Researcher: The target is a TusA family sulfurtransferase from Pseudomonadota, and the binder is an antibody Fv.

Target: METLDACGLLCPLPVIRTQDRMRALPPGSLLEVLATDPGVLEDIPAWCRVHGHEVVEAKENNDVVRVVVRKVHQSGANEEGR

Starting design: VH: EVQLVESGAEVKKPGSSVKVSCKASGDSFSTSVFSWVRQAPGQGLEWMGGIFPLIDKTNYAQKFQGRVTITADESTSTAYMELSSLRSEDTAVYYCARLSYSDDEDEDGIHFLDVWGQGTTVTVSS VL: QSALTQPASVSGSLGQSVTISCTGSSSNNIENSYVSWYQQHPGKAPNLMIYDSTRASGVSNRFSGSKSGNTASLTISGLQAEDEADYYCSSYRSYFALVFGGGTKLTVL

What is the site like?

Modeller: It spans a loop from Leu9 to Pro12, the helix after it, and a stretch from Asp37 to His51. The structures are predictions, and every verdict on binding is computed from them rather than measured. Numbering is sequential along each chain. Binder residues carry VH or VL, and the rest are the target's. Each mutant is built on the best design so far, the template.

Researcher: VH Val33 touches Pro12, and VH Tyr101 touches Leu13 and Ile16. What do VH Val33Trp and VH Tyr101Phe do?

Modeller: Predicted affinity falls sharply. VH Phe101 adds Pro12, but VH Trp33 finds no stable partner, and VL Tyr92 and VL Tyr95 lose their hydrogen bonds to the target backbone. The bulky tryptophan may shift the fit.

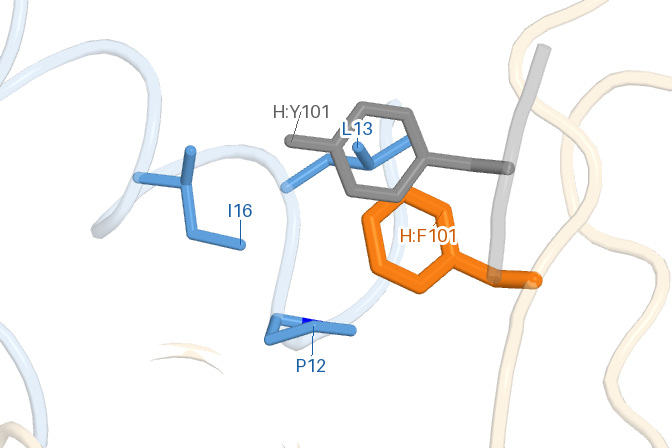
VH Tyr101Phe beside Pro12, Leu13 and Ile16, with the old side chain gray, the new one orange and target residues blue. In every panel, a dashed line is a polar contact in that particular model; the text follows the consensus of the predictions, so the two can differ.

Researcher: And VH Phe52Val with VH Ile55His? The phenylalanine covers Pro12 and Val15, the isoleucine Val15, Asp43, Ala46 and Trp47.

Modeller: This mutant comes out far behind in the prediction. It cannot be placed reliably on the target, so contacts offer no explanation.

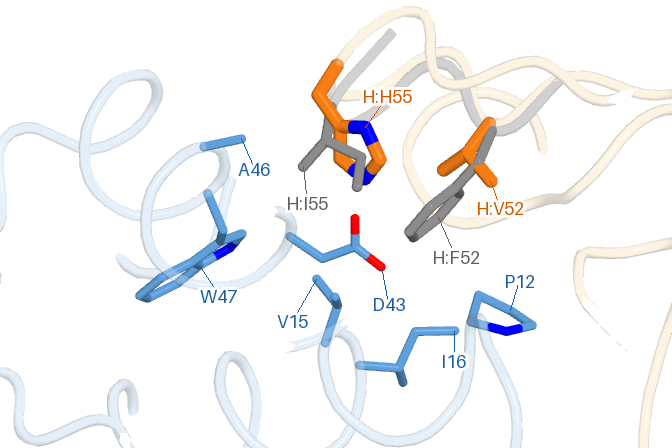
VH Phe52Val and VH Ile55His laid onto the template's pose, near Pro12, Val15 and Trp47.

Researcher: VH Asp108 grazes Leu9 and VH Gly109 grazes Leu13, while VL Tyr92 touches Leu10 and hydrogen-bonds to the Cys11 backbone. What about VH Asp108Thr, VH Gly109His and VL Tyr92Phe?

Modeller: Predicted affinity is about level, so the template stays. VH Thr108 has no lasting contact, VH His109 meets Leu9 and Leu13, and VL Phe92 keeps Leu10 without the hydrogen bond. Added packing may offset the lost bond.

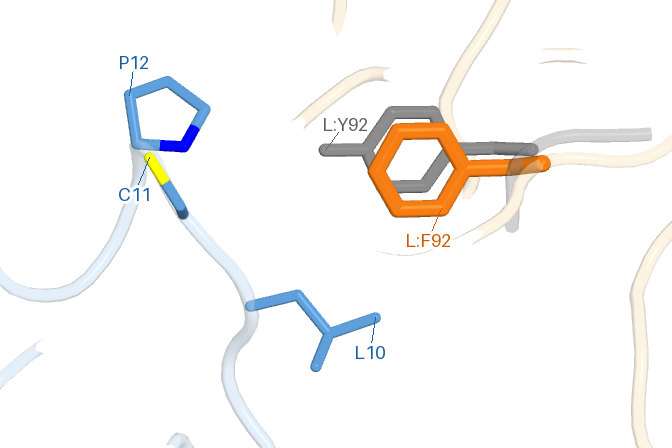
VL Tyr92Phe beside Leu10, Cys11 and Pro12.

Researcher: VH Lys57 forms a salt bridge with Asp43, and VL Tyr95 hydrogen-bonds to Asp37 and the Gly39 backbone. How do VH Lys57Tyr and VL Tyr95Ile fare?

Modeller: Predicted affinity decreases greatly, and the mutant's placement is uncertain. Removing both the charge and the hydroxyl that pair with those aspartates is a plausible cause.

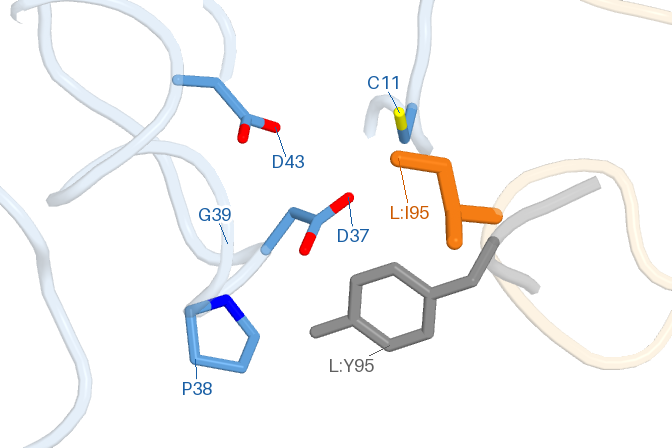
VL Tyr95Ile laid onto the template's pose, near Asp37, Gly39 and Asp43.

Researcher: What of VH Asp108Pro and VH His111Phe? The aspartate only brushes Leu9, and the histidine rests on Leu13.

Modeller: Predicted affinity rises, and this mutant becomes the template. VH Pro108 lies against Leu9, while VH Phe111 covers Leu10, Pro12 and Leu13. Nonpolar side chains probably suit this greasy patch, though either mutation could be responsible.

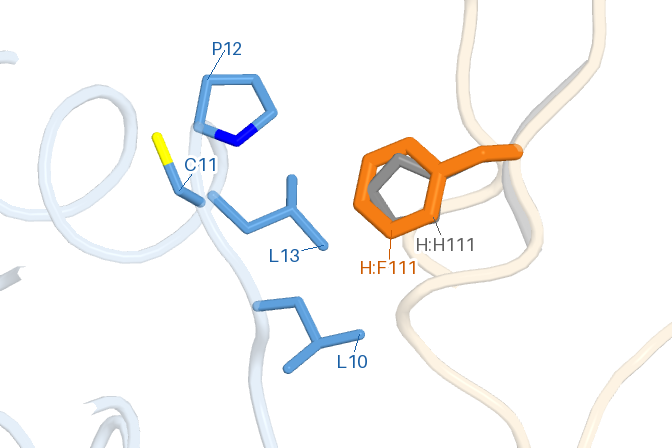
VH His111Phe beside Leu10, Pro12 and Leu13.

Researcher: Suppose VH Lys57Arg and VL Tyr95Phe, where the lysine pairs with Asp43 and the tyrosine contacts Cys11, Asp37 and Gly39.

Modeller: That comes out behind in the prediction. VH Arg57 forms salt bridges with Glu42 and Asp43, but VL Phe95 keeps only its packing against Gly39. The extra bridge may not repay the tyrosine's lost hydrogen bonds.

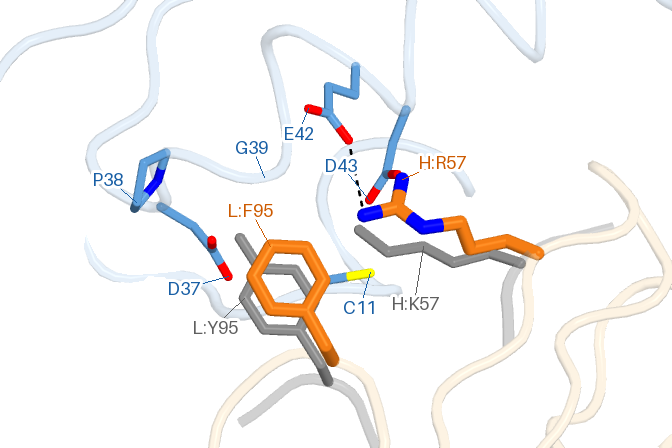
VL Tyr95Phe and VH Lys57Arg with Asp37, Gly39, Glu42 and Asp43.

Researcher: What about VH Gly109Pro, VL Glu31Arg and VL Ser94Asn? The glycine skims Leu13, and the others have no regular partner.

Modeller: Predicted affinity increases, and all three join the template. VH Pro109 meets Leu9 and Leu13, VL Asn94 touches Leu10 and hydrogen-bonds to the Cys11 backbone, and VL Arg31 stays unengaged. VH Lys57 gains Cys11, while VH Pro108 loses Leu9 and VH Phe111 loses Pro12. A better hold on the target loop seems the likely reason.

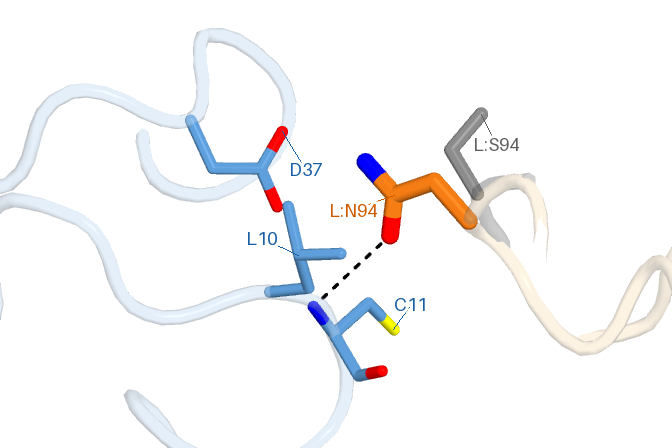
VL Ser94Asn beside Leu10, Cys11 and Asp37.

Researcher: VH Thr31 hardly reaches Ile16 and Gln19. What if VH Thr31Ile comes with VL Asn94Ser, replacing the asparagine at Leu10 and Cys11?

Modeller: There is a large fall in predicted affinity. VH Ile31 settles on Ile16, but VL Ser94 holds neither loop residue. Serine is probably too short, although the isoleucine could share the blame.

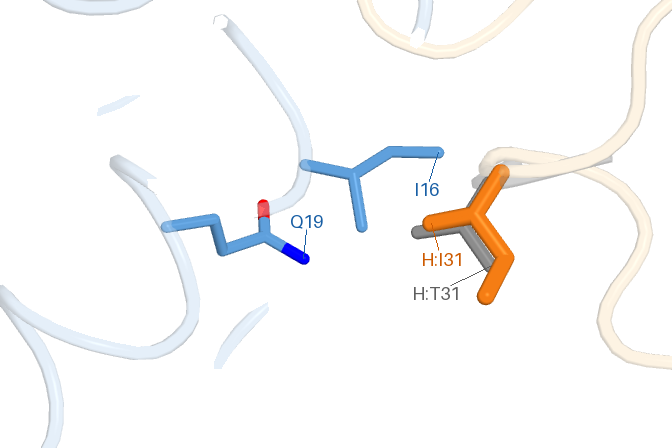
VH Thr31Ile beside Ile16 and Gln19.

Researcher: VH Phe52 now covers Pro12, Val15 and Ile16, and VH Leu54 touches Gln19 and Trp47. How about VH Phe52Ser with VH Leu54Gln?

Modeller: The prediction puts it far behind. VH Ser52 disengages, while VH Gln54 touches Ile16 and hydrogen-bonds to Gln19. VH Val33 loses Pro12, and VH Ile55 trades Asp43 and Ala46 for it. The polar pair seems to unsettle a hydrophobic cluster.

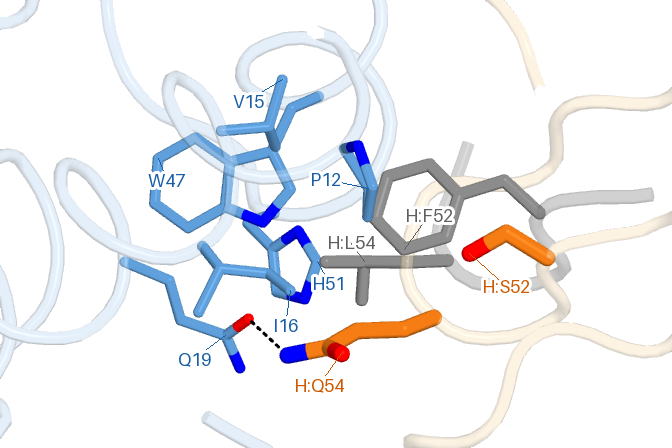
VH Phe52Ser and VH Leu54Gln with Pro12, Ile16, Gln19 and Trp47.

Researcher: Take those same residues plus VH Ile55, still on Val15, Asp43, Ala46 and Trp47. What do VH Phe52Val, VH Leu54Thr and VH Ile55Tyr give?

Modeller: A steep decrease in predicted affinity. VH Thr54 hydrogen-bonds to Gln19, Trp47 and His51, but VH Val52 reaches only Pro12 and VH Tyr55 misses Ala46. VH Lys57 and VL Asn94 also lose packing. New hydrogen bonds apparently cannot replace the close nonpolar fit.

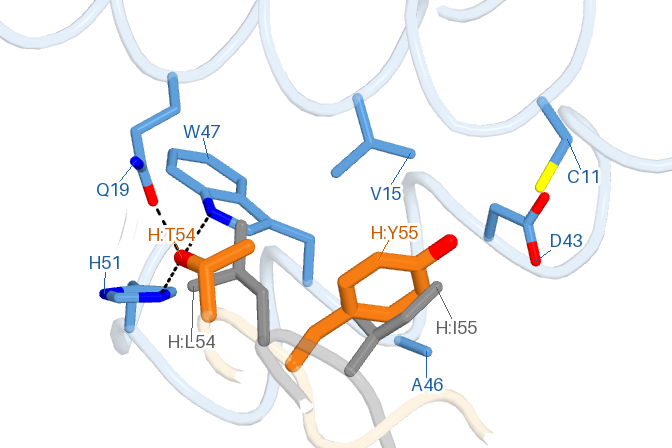
VH Leu54Thr and VH Ile55Tyr with Gln19, Asp43, Trp47 and His51.

Researcher: VH Asp103 brushes Arg17, and VL Phe96 sits against Cys11. What happens with VH Asp103Glu and VL Phe96Leu?

Modeller: The mutant comes out ahead in the prediction and becomes the template. VL Leu96 keeps Cys11, VH Glu103 has no persistent contact, and VL Tyr95 leaves Cys11. These contacts do not explain the gain.

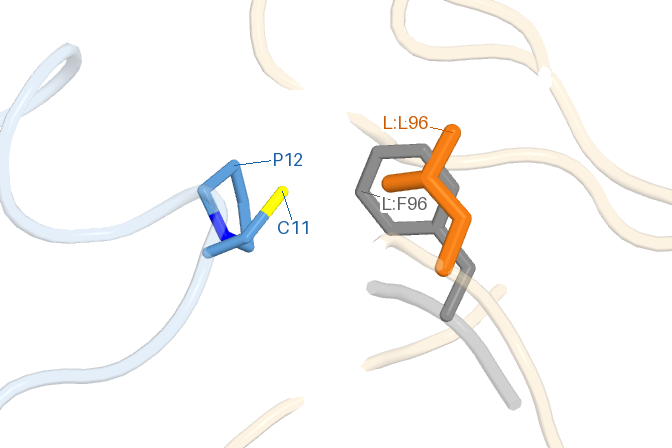
VL Phe96Leu beside Cys11 and Pro12.

Researcher: And VH Ser30Gly, VH Val33Ile and VH Tyr101Phe? The serine has no steady partner, the valine touches Pro12 and the tyrosine Leu13.

Modeller: Predicted affinity falls a long way. VH Gly30 stays free, VH Ile33 keeps Pro12, VH Phe101 adds Ile16, and VH Glu103 pairs with Arg17. However, VH Phe111 loses Leu10, VL Leu96 loses Cys11, and VL Asn94 loses a hydrogen bond it makes to Asp37 in the template. Small changes here may disturb packing across both chains.

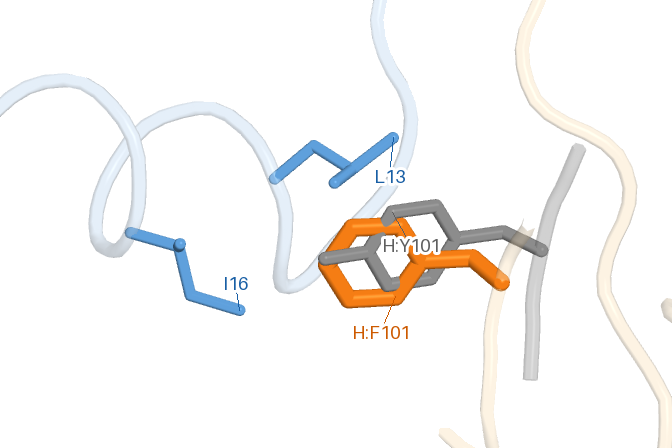
VH Tyr101Phe beside Leu13 and Ile16.

Researcher: Consider VH Ile55Leu, VL Tyr92Ile and VL Tyr95His. The isoleucine occupies the patch around Trp47, one tyrosine holds Leu10 and Cys11, and the other Asp37 and Gly39.

Modeller: This mutant lands far behind in the prediction. VH Leu55 keeps the same partners, but VL Ile92 loses its hold and VL His95 only grazes Asp37 and Gly39. Losing the tyrosines' reach and hydrogen bonds is the likeliest cause.

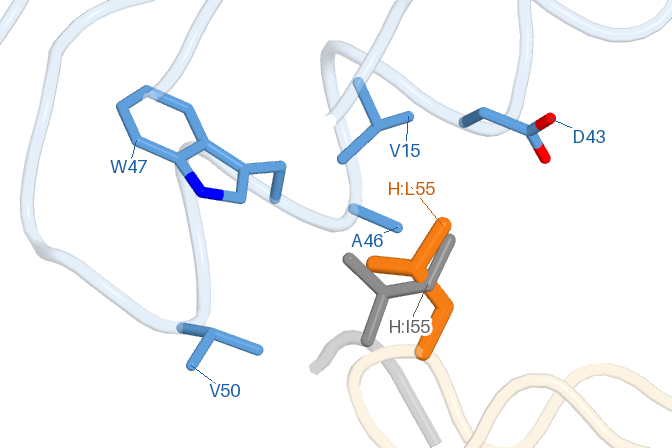
VH Ile55Leu among Val15, Asp43, Ala46 and Trp47.

Researcher: VH Phe52 spans Pro12, Val15 and Ile16, and VL Asn94 links Leu10, Cys11 and Asp37. What about VH Phe52Leu with VL Asn94Gln?

Modeller: Predicted affinity decreases. VH Leu52 retains only Pro12, VL Gln94 makes no stable contact, and VL Tyr95 slips off Gly39. Leucine may cover too little, and glutamine may be too long for the asparagine's hydrogen bonds.

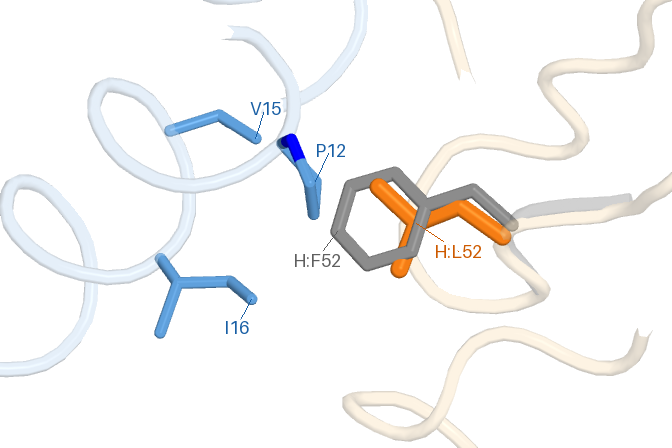
VH Phe52Leu beside Pro12, Val15 and Ile16.

Researcher: How do VH Leu54Trp and VH Ile55Phe compare? The leucine lies on Gln19 and Trp47, the isoleucine on Val15, Asp43, Ala46 and Trp47.

Modeller: They come out far behind in the prediction. VH Trp54 leaves Trp47 but adds Ile16 and His51, and VH Phe55 adds Val50. Meanwhile VH Val33 loses Pro12 and VH Phe52 loses Val15, suggesting that the larger rings lift their neighbours away.

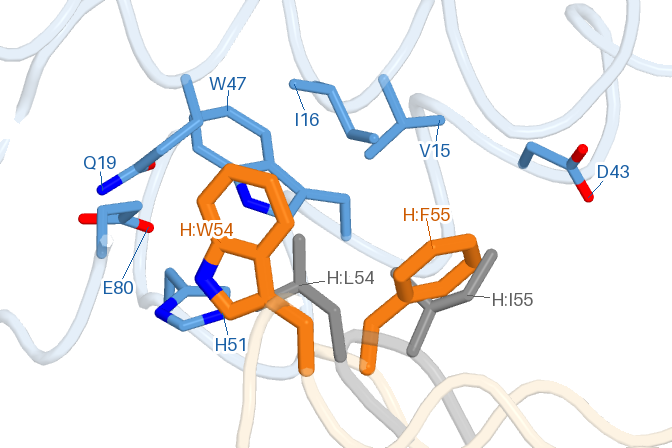
VH Leu54Trp and VH Ile55Phe with Val15, Ile16, Trp47 and His51.

Researcher: VH Val33 touches Pro12, VH Tyr101 Leu13, and VH Phe111 Leu10 and Leu13. What follows from VH Val33Thr, VH Tyr101Leu and VH Phe111Tyr?

Modeller: Predicted affinity falls. VH Thr33 scarcely reaches Pro12, VH Leu101 keeps Leu13, and VH Tyr111 hydrogen-bonds to the Leu10 backbone but leaves Leu13. The new hydroxyls may fit these nonpolar spots poorly.

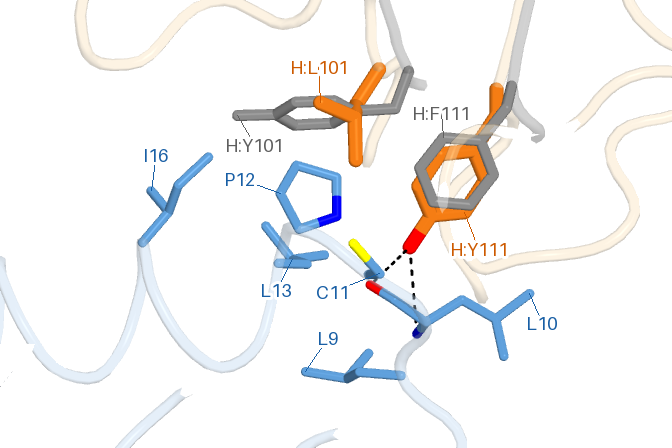
VH Phe111Tyr and VH Tyr101Leu with Leu10, Pro12 and Leu13.

Researcher: Which design is best overall?

Modeller: The template carrying VH Asp103Glu, Asp108Pro, Gly109Pro and His111Phe, with VL Glu31Arg, Ser94Asn and Phe96Leu. It comes out far ahead of the start in the prediction, with a confidently modelled interface.

Final design: VH: EVQLVESGAEVKKPGSSVKVSCKASGDSFSTSVFSWVRQAPGQGLEWMGGIFPLIDKTNYAQKFQGRVTITADESTSTAYMELSSLRSEDTAVYYCARLSYSEDEDEPPIFFLDVWGQGTTVTVSS VL: QSALTQPASVSGSLGQSVTISCTGSSSNNIRNSYVSWYQQHPGKAPNLMIYDSTRASGVSNRFSGSKSGNTASLTISGLQAEDEADYYCSSYRNYLALVFGGGTKLTVL

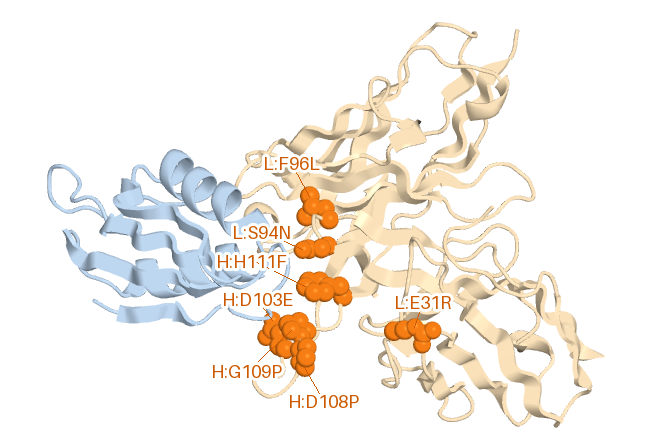
The final complex, with the target pale blue, the binder pale orange and side chains that differ from the start as orange spheres.

Researcher: What does this target want from a binder?

Modeller: The mutations come in groups, so single preferences are inferences. The predictions favor nonpolar cover for Leu9, Leu10 and Leu13 from VH Pro109 and VH Phe111, alongside VH Tyr101, with VL Leu96 on Cys11. They favor compact VH Val33 on Pro12, the ring of VH Phe52 across Pro12, Val15 and Ile16, and medium aliphatic side chains at VH 54 and 55 against Trp47.

The favored polar contacts are specific: VH Lys57 to Asp43, VL Tyr92 and VL Asn94 to the Cys11 backbone, VL Asn94 and VL Tyr95 to Asp37, and VL Tyr95 to the Gly39 backbone. The predictions argue against shrinking VH Phe52, putting polar or bulky groups at VH 33, 54 and 55, or replacing VL Asn94 or VL Tyr95, even when new contacts appear in return.